Q: What is the target, and where is the site?

A: It is the ATP-cone domain of the transcriptional repressor NrdR from Burkholderia mallei. The site spans a loop and nearby helical surface. Structures and binding effects here are all computed, not measured.

Q: Here is the target sequence: PAVVKKDGSRTEFDRRKIVASMQLALRKRPVAADAIDAAVARIEYQLLASGEREVRSEKLGELVMNELRQLDTIAYVRFASVYRRFEDVSE

And here is the starting antibody Fv: VH: QVQLVQSGAEVKKPGASVKVSCKASGYTFTDYSMHWVRQAPGQGLEWMGWIYAKRGTTNYAQKVQGRVTMTADTSTSTAYMDLRSLRSDDTAVYYCARLNEDLSLDVWGQGTTVTVSS VL: DIVMTQTPLSLSVTPGQPASISCKSSQSLLDLEGIQDLYWYLQKPGQPPQLLIYEASNRASGVPDRFSGSGSGTDFTLKISRVEAEDVGIYYCMQDLLYPFTFGQGTKVEIK

Computed backbone of the complex, before any changes:
């Protein structure tokens, strides 16, 4: 699906960007790479199961925060502190 | 003093496995991850992954995923790196390095030379 | 993977003269905590790498003040104000922002 950013611009969903965002939040946290991959797969599944052609970047950020909350508390706090910047992430 | 002492040099044939040990002293082994980095002859450094001994969690570089297992024995403060299905391009010096409280790889083992030749 | 590119790859320096090594990353190394996740290592002949600079500009314990690091984003520099014989070896930059951690190709520093 397309990702609709806060400024109205659109990009295609790119799982690599989600992986990178989660890796940034989980930097040096004791969380295995397989757990990150599984979390991203769950996010992808939720987007596909919705059937929506578009997803707001805010919703995507919420999905990422929910996964981080389950994986590692410190990573969740890190991500939450910069949550608004994620809504406009081009990388 | 923080010290990492590695096992001795190994000579292996292609298809075999090698297990390198890294004994830690001078710090709380379970509080920090242990990283493995290798260096082929005349080449730069290549990160292989880490293990966090307290939980047994690991992260492996994709290039070695499926062939490497990193383990730790907390009773002896020793980390292990087991590399299987060896190829000639696995010939390298293998280093362990600890992540310190400043999140830096500050102390490295002396290195273990692994030679893979037919 | 984040590509780390060092220049020059080799440097021959008269003792007592300055040296400068550049490291460029394929993307910004700024992390979520505002830290530049760039490190410098020296590997002397026959030895394991030793940490010189962490987080772009902080000298590791026991590293002489003639070593300094600077830079941000994608462009980083290691400077040695006066090169000494004991500084001979290969210098590597490294990033630990994203897995896999990656190193530059190395800069060999020799005394002329």
């Amino acid at each position: 699906p397309a990702v609709v950013k806060k400024d109205g611009s659109r990009t295609e969903f790119d799982r690599r960007k989600i992986v990178a965002s989660m890796q940034l939040a989980l930097r040096k946290r004791p969380v295995a790479a397989d757990a990150i991959d599984a979390a991203v797969a769950r996010i992808e599944y939720q987007l596909l199961a919705s059937g929506e052609r578009e997803v707001r970047s805010e919703k995507l950020g919420e999905l990422v925060m929910n996964e981080l909350r389950q994986l590692d508390t410190i990573a969740y706090v890190r991500f939450a502190s910069v949550y608004r910047r994620f809504e406009d992430v081009s990388e | 003093q923080v010290q990492l002492v590695q096992s001795g040099a190994e000579v292996k044939k292609p298809g075999a496995s090698v297990k390198v040990s890294c004994k830690a002293s001078g710090y709380t082994f379970t509080d920090y991850s242990m990283h493995w980095v290798r260096q082929a002859p005349g080449q730069g450094l290549e990160w292989m992954g880490w293990i966090y001994a307290k939980r047994g969690t690991t992260n492996y570089a994709q290039k070695v995923q499926g062939r490497v297992t990193m383990t730790a024995d907390t009773s002896t403060s020793t980390a292990y790196m087991d590399l299987r299905s060896l190829r000639s391009d696995d010939t390298a010096v293998y280093y362990c390095a600890r992540l310190n409280e400043d999140l830096s790889l500050d102390v490295w083992g002396q290195g273990t030379t692994v030679t893979v030749s037919s | 993977d984040i590509v780390m590119t060092q220049t020059p790859l080799s440097l021959s320096v008269t003792p007592g003269q300055p040296a400068s090594i550049s490291c460029k990353s394929s993307q910004s190394l700024l992390d979520l905590e505002g830290i530049q996740d760039l490190y410098w290592y020296l590997q002397k002949p026959g030895q394991p790498p030793q940490l010189l600079i962490y987080e772009a500009s902080n000298r590791a314990s026991g590293v002489p003040d003639r070593f300094s690091g600077s830079g941000s984003g994608t462009d980083f520099t290691l400077k040695i104000s006066r090169v000494e014989a004991e500084d001979v070896g290969i210098y590597y930059c490294m990033q630990d922002l994203l897995y896999p951690f990656t190193f530059g190709q190395g800069t060999k520093v020799e005394i002329k």

I call its heavy and light chains HC and LC, numbering each sequentially. Do phenylalanine in place of HC Trp50, tyrosine in place of HC Leu99 and glutamine in place of LC Asp96 improve or worsen binding?

A: Neither; the prediction looks neutral. Neither design settles into a reliable pose, so there are no contacts to compare. The start remains the running best.

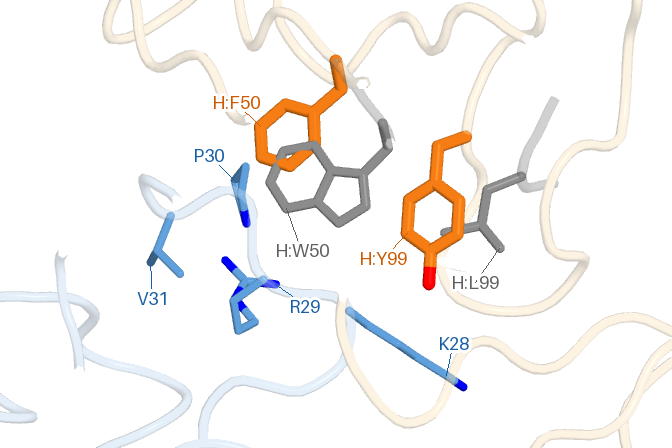
Phenylalanine in place of HC Trp50 and tyrosine in place of HC Leu99, old side chains gray and new orange, with target Lys28 to Val31 in blue. These views use one predicted model apiece and draw its polar contacts as dashes; a bond that most other predictions lack is treated as absent in the text.

Q: How do aspartate in place of HC Asn100 and aspartate in place of LC Glu33 change affinity?

A: They probably raise it, the predictions say. A defined pose appears, with a backbone hydrogen bond between HC Asp100 and target Lys28, and a salt bridge between LC Asp33 and target Arg78. Short acidic side chains plausibly suit this basic surface, though neither substitution is isolated. This mutant becomes the running best.

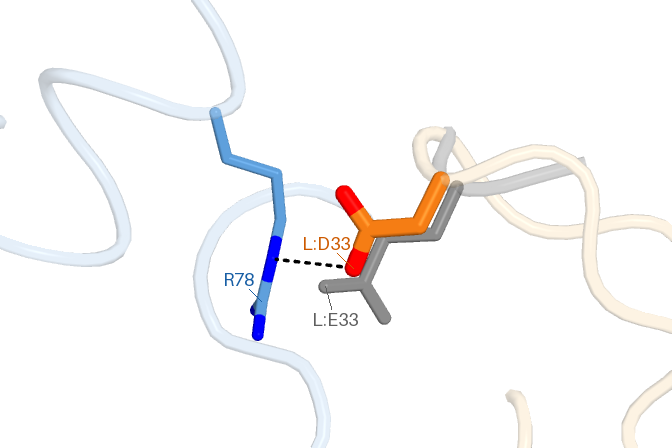
Aspartate in place of LC Glu33, with target Arg78.

Q: With asparagine in place of HC Tyr52, does the binder become less sticky?

A: Yes, it is predicted to be far less sticky. Tyr52 rests against target Pro30, and without it the pose becomes uncertain. Aromatic rings pair well with proline, and a small polar amide probably cannot supply that surface.

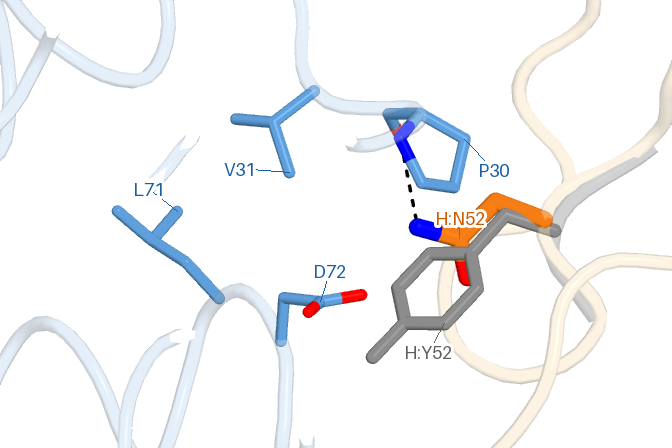
Asparagine in place of HC Tyr52, the old binder overlaid on the new pose, with target Pro30, Val31, Leu71 and Asp72.

Q: Does glycine in place of HC Ser104 improve or worsen binding?

A: Neither, as modelled. Both residues only graze target Lys28, suggesting that the serine side chain adds little. LC Tyr39 gains a hydrogen bond to that lysine without evident benefit, and serine stays.

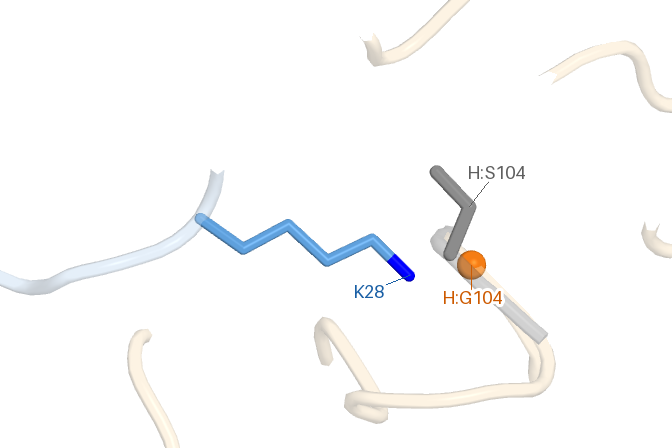
Glycine in place of HC Ser104, with target Lys28.

Q: How does methionine in place of LC Leu98 change affinity?

A: It lowers the expected affinity. Leucine lies against target Gln23 and Leu24, while methionine keeps only Leu24. LC Asp96 also loses its salt bridge to target Arg27, although LC Asp33 gains one and LC Tyr99 bonds to the backbone of target Arg29. Branched leucine may fit this helix better.

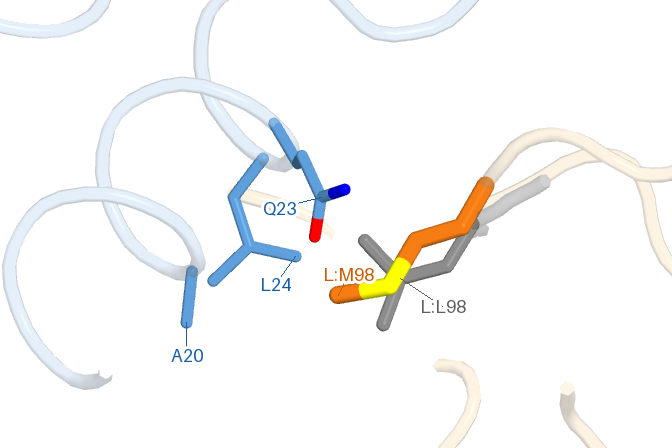
Methionine in place of LC Leu98, with target Ala20, Gln23 and Leu24.

Q: With isoleucine in place of HC Thr28, alanine in place of LC Asp33 and phenylalanine in place of LC Ala60, is the binder less sticky?

A: Yes, less sticky by prediction. Alanine cannot keep the salt bridge to target Arg78, a likely cause since the other two positions make no lasting contact. HC Glu101 picks up that arginine and LC Tyr99 bonds to the backbone of target Arg29, but LC Leu98 leaves target Leu24.

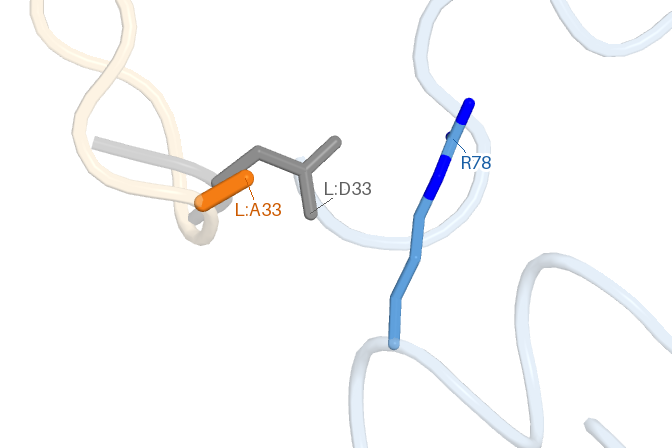
Alanine in place of LC Asp33, with target Arg78.

Q: Do glutamine in place of HC Glu101 and glutamine in place of LC Asp96 improve or worsen binding?

A: They greatly worsen predicted binding, leaving no dependable pose. HC Glu101 normally forms a salt bridge with target Arg29, and LC Asp96 with target Arg27 and Lys28. Neutral amides probably cannot replace those charges, though each one's share is unknown.

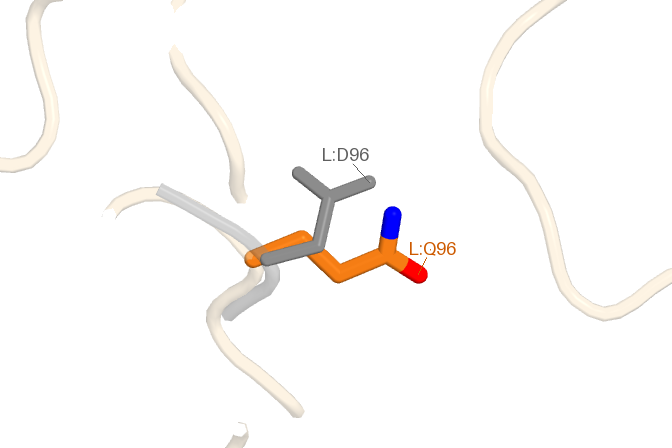
Glutamine in place of LC Asp96, the old binder overlaid on the new pose.

Q: How do aspartate in place of HC Glu101 and glutamate in place of LC Tyr99 change affinity?

A: Computed affinity falls sharply, and the pose is unresolved. Aspartate keeps the charge but may be too short to reach target Arg29. Replacing the tyrosine, which brushes target Lys28 and Arg29, may matter too. Negative charge alone seems insufficient.

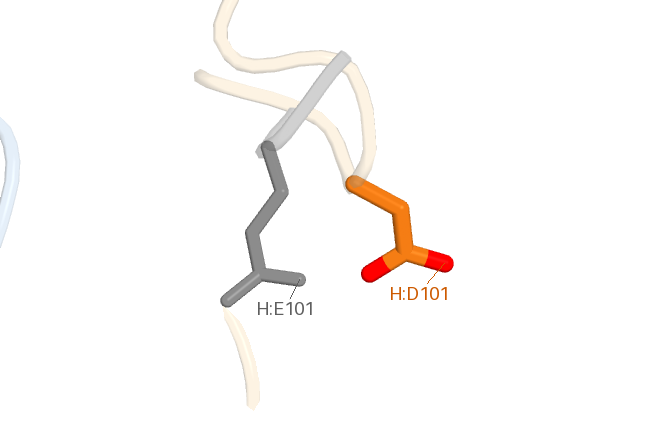
Aspartate in place of HC Glu101, the old binder overlaid on the new pose.

Q: With just isoleucine in place of HC Thr28 and alanine in place of LC Asp33, is the binder less sticky?

A: Yes, far less, as modelled. The aspartate's bridge to target Arg78 goes again, now with no trustworthy pose. The contacts do not explain why the earlier mutant, which also has LC Phe60, suffers less.

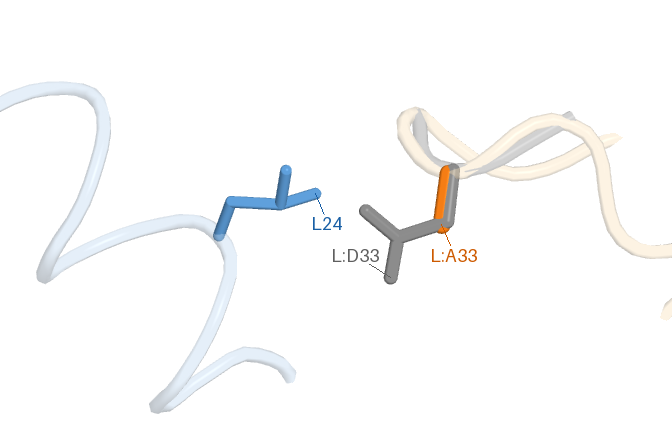
Alanine in place of LC Asp33, the old binder overlaid on the new pose, with target Leu24.

Q: Do tyrosine in place of HC Ser104 and glutamate in place of LC Asp37 improve or worsen binding?

A: They are predicted to worsen it greatly. HC Ser104 skims target Lys28 and LC Asp37 forms a salt bridge with target Arg27, whereas the mutant cannot be placed reliably. Both replacements are larger, so either might crowd the loop.

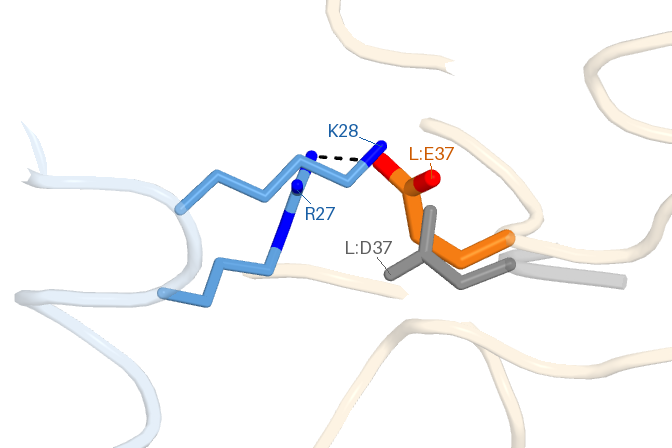
Glutamate in place of LC Asp37, with target Arg27 and Lys28.

Q: How do tyrosine in place of HC Thr58 and glutamine in place of LC Asp31 change affinity?

A: Expected affinity drops steeply, with no clear pose. LC Asp31 lies against target Arg27 and pairs with its charge, which neutral glutamine cannot match. Added bulk at HC Thr58, which only brushes target Ala32, could also contribute.

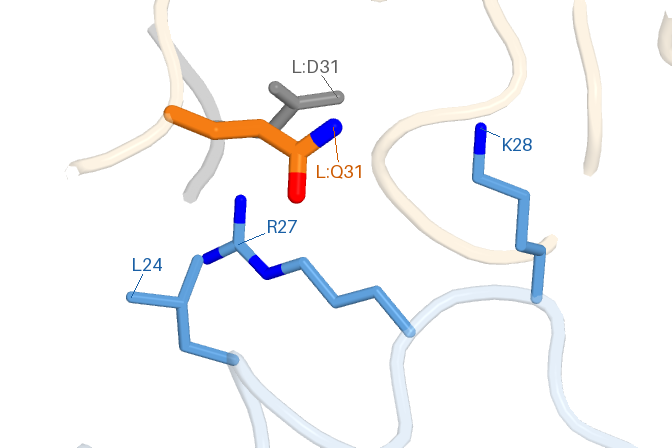
Glutamine in place of LC Asp31, with target Leu24, Arg27 and Lys28.

Q: With glutamate in place of HC Asp102, tyrosine in place of HC Leu103 and alanine in place of LC Asp37, is the binder less sticky?

A: No, it is predicted to be stickier, and becomes the running best. Alanine gives up a salt bridge to target Arg27, HC 102 still grazes target Lys28, and HC 103 still has no stable contact. Elsewhere, HC Trp50 and HC Asn59 now meet target Ala32, and that asparagine bonds to the backbone of target Ala33. HC Asp100 loses its bond to target Lys28, and LC Leu98 leaves target Leu24. The benefit may come from a shift in seating.

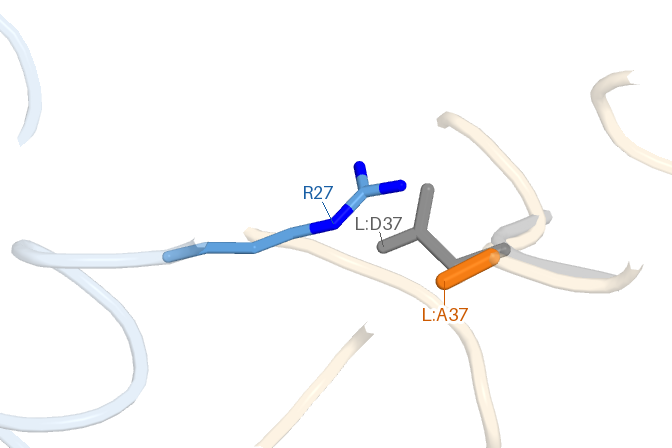
Alanine in place of LC Asp37, with target Arg27.

Q: Do aspartate in place of HC Glu102 and aspartate in place of LC Ala37 improve or worsen binding?

A: They worsen modelled binding. LC Asp37 regains its bridge to target Arg27 and LC Asp33 adds another, yet the heavy chain's new contacts with target Ala32 and Ala33 vanish. HC Tyr103 alone therefore falls short, and HC Glu102, LC Ala37 or both appear to matter. Both stay.

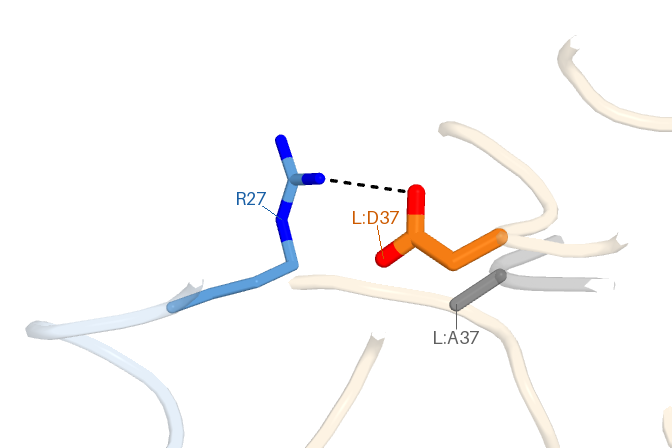
Aspartate in place of LC Ala37, with target Arg27.

Q: How does leucine in place of HC Trp50 change affinity?

A: It raises predicted affinity and is kept. Tryptophan covers target Pro30, Val31 and Ala32, while leucine touches only Pro30. HC Thr57 now meets target Val31, and HC Asn59 moves its hydrogen bond to that valine's backbone and its packing to target Ala33. The smaller side chain may let these neighbours settle closer, outweighing the lost salt bridge between LC Asp96 and target Lys28.

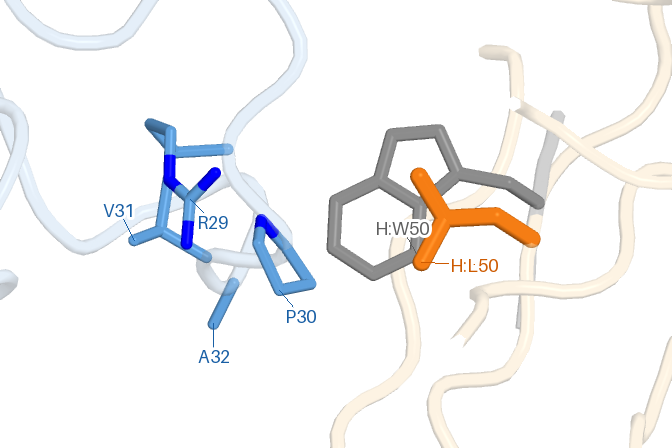
Leucine in place of HC Trp50, with target Arg29 to Ala32.

Q: Which design is best overall?

A: This last mutant, predicted to bind far better than the start, with a confident interface. It carries HC Leu50, Asp100, Glu102 and Tyr103, and LC Asp33 and Ala37.

Its sequence is: VH: QVQLVQSGAEVKKPGASVKVSCKASGYTFTDYSMHWVRQAPGQGLEWMGLIYAKRGTTNYAQKVQGRVTMTADTSTSTAYMDLRSLRSDDTAVYYCARLDEEYSLDVWGQGTTVTVSS VL: DIVMTQTPLSLSVTPGQPASISCKSSQSLLDLDGIQALYWYLQKPGQPPQLLIYEASNRASGVPDRFSGSGSGTDFTLKISRVEAEDVGIYYCMQDLLYPFTFGQGTKVEIK

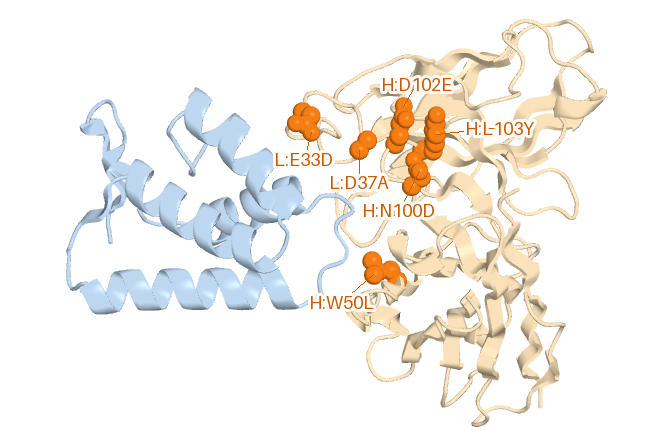
The final complex, target pale blue and binder pale orange, with side chains that differ from the start as orange spheres.

Q: What does this target want from a binder?

A: The predictions favor well-placed acids around its basic loop: LC Asp31 and Asp96 at target Arg27, and HC Glu101 at target Arg29. LC Asp33 also seems useful, although its bridge to target Arg78 is not among the final contacts.

They favor aromatic HC Tyr52 and the smaller, nonpolar HC Leu50 against target Pro30, with HC Asn59 bonding to the backbone nearby. LC Leu32, Leu97 and Leu98 cover the helical surface.

They disfavor methionine at LC 98, losing the ring at HC 52, and mutants that neutralize those acids, shorten HC Glu101 or enlarge HC 104 and LC 37 together. An extra salt bridge appears not to pay if it costs the fit along the rest of the loop.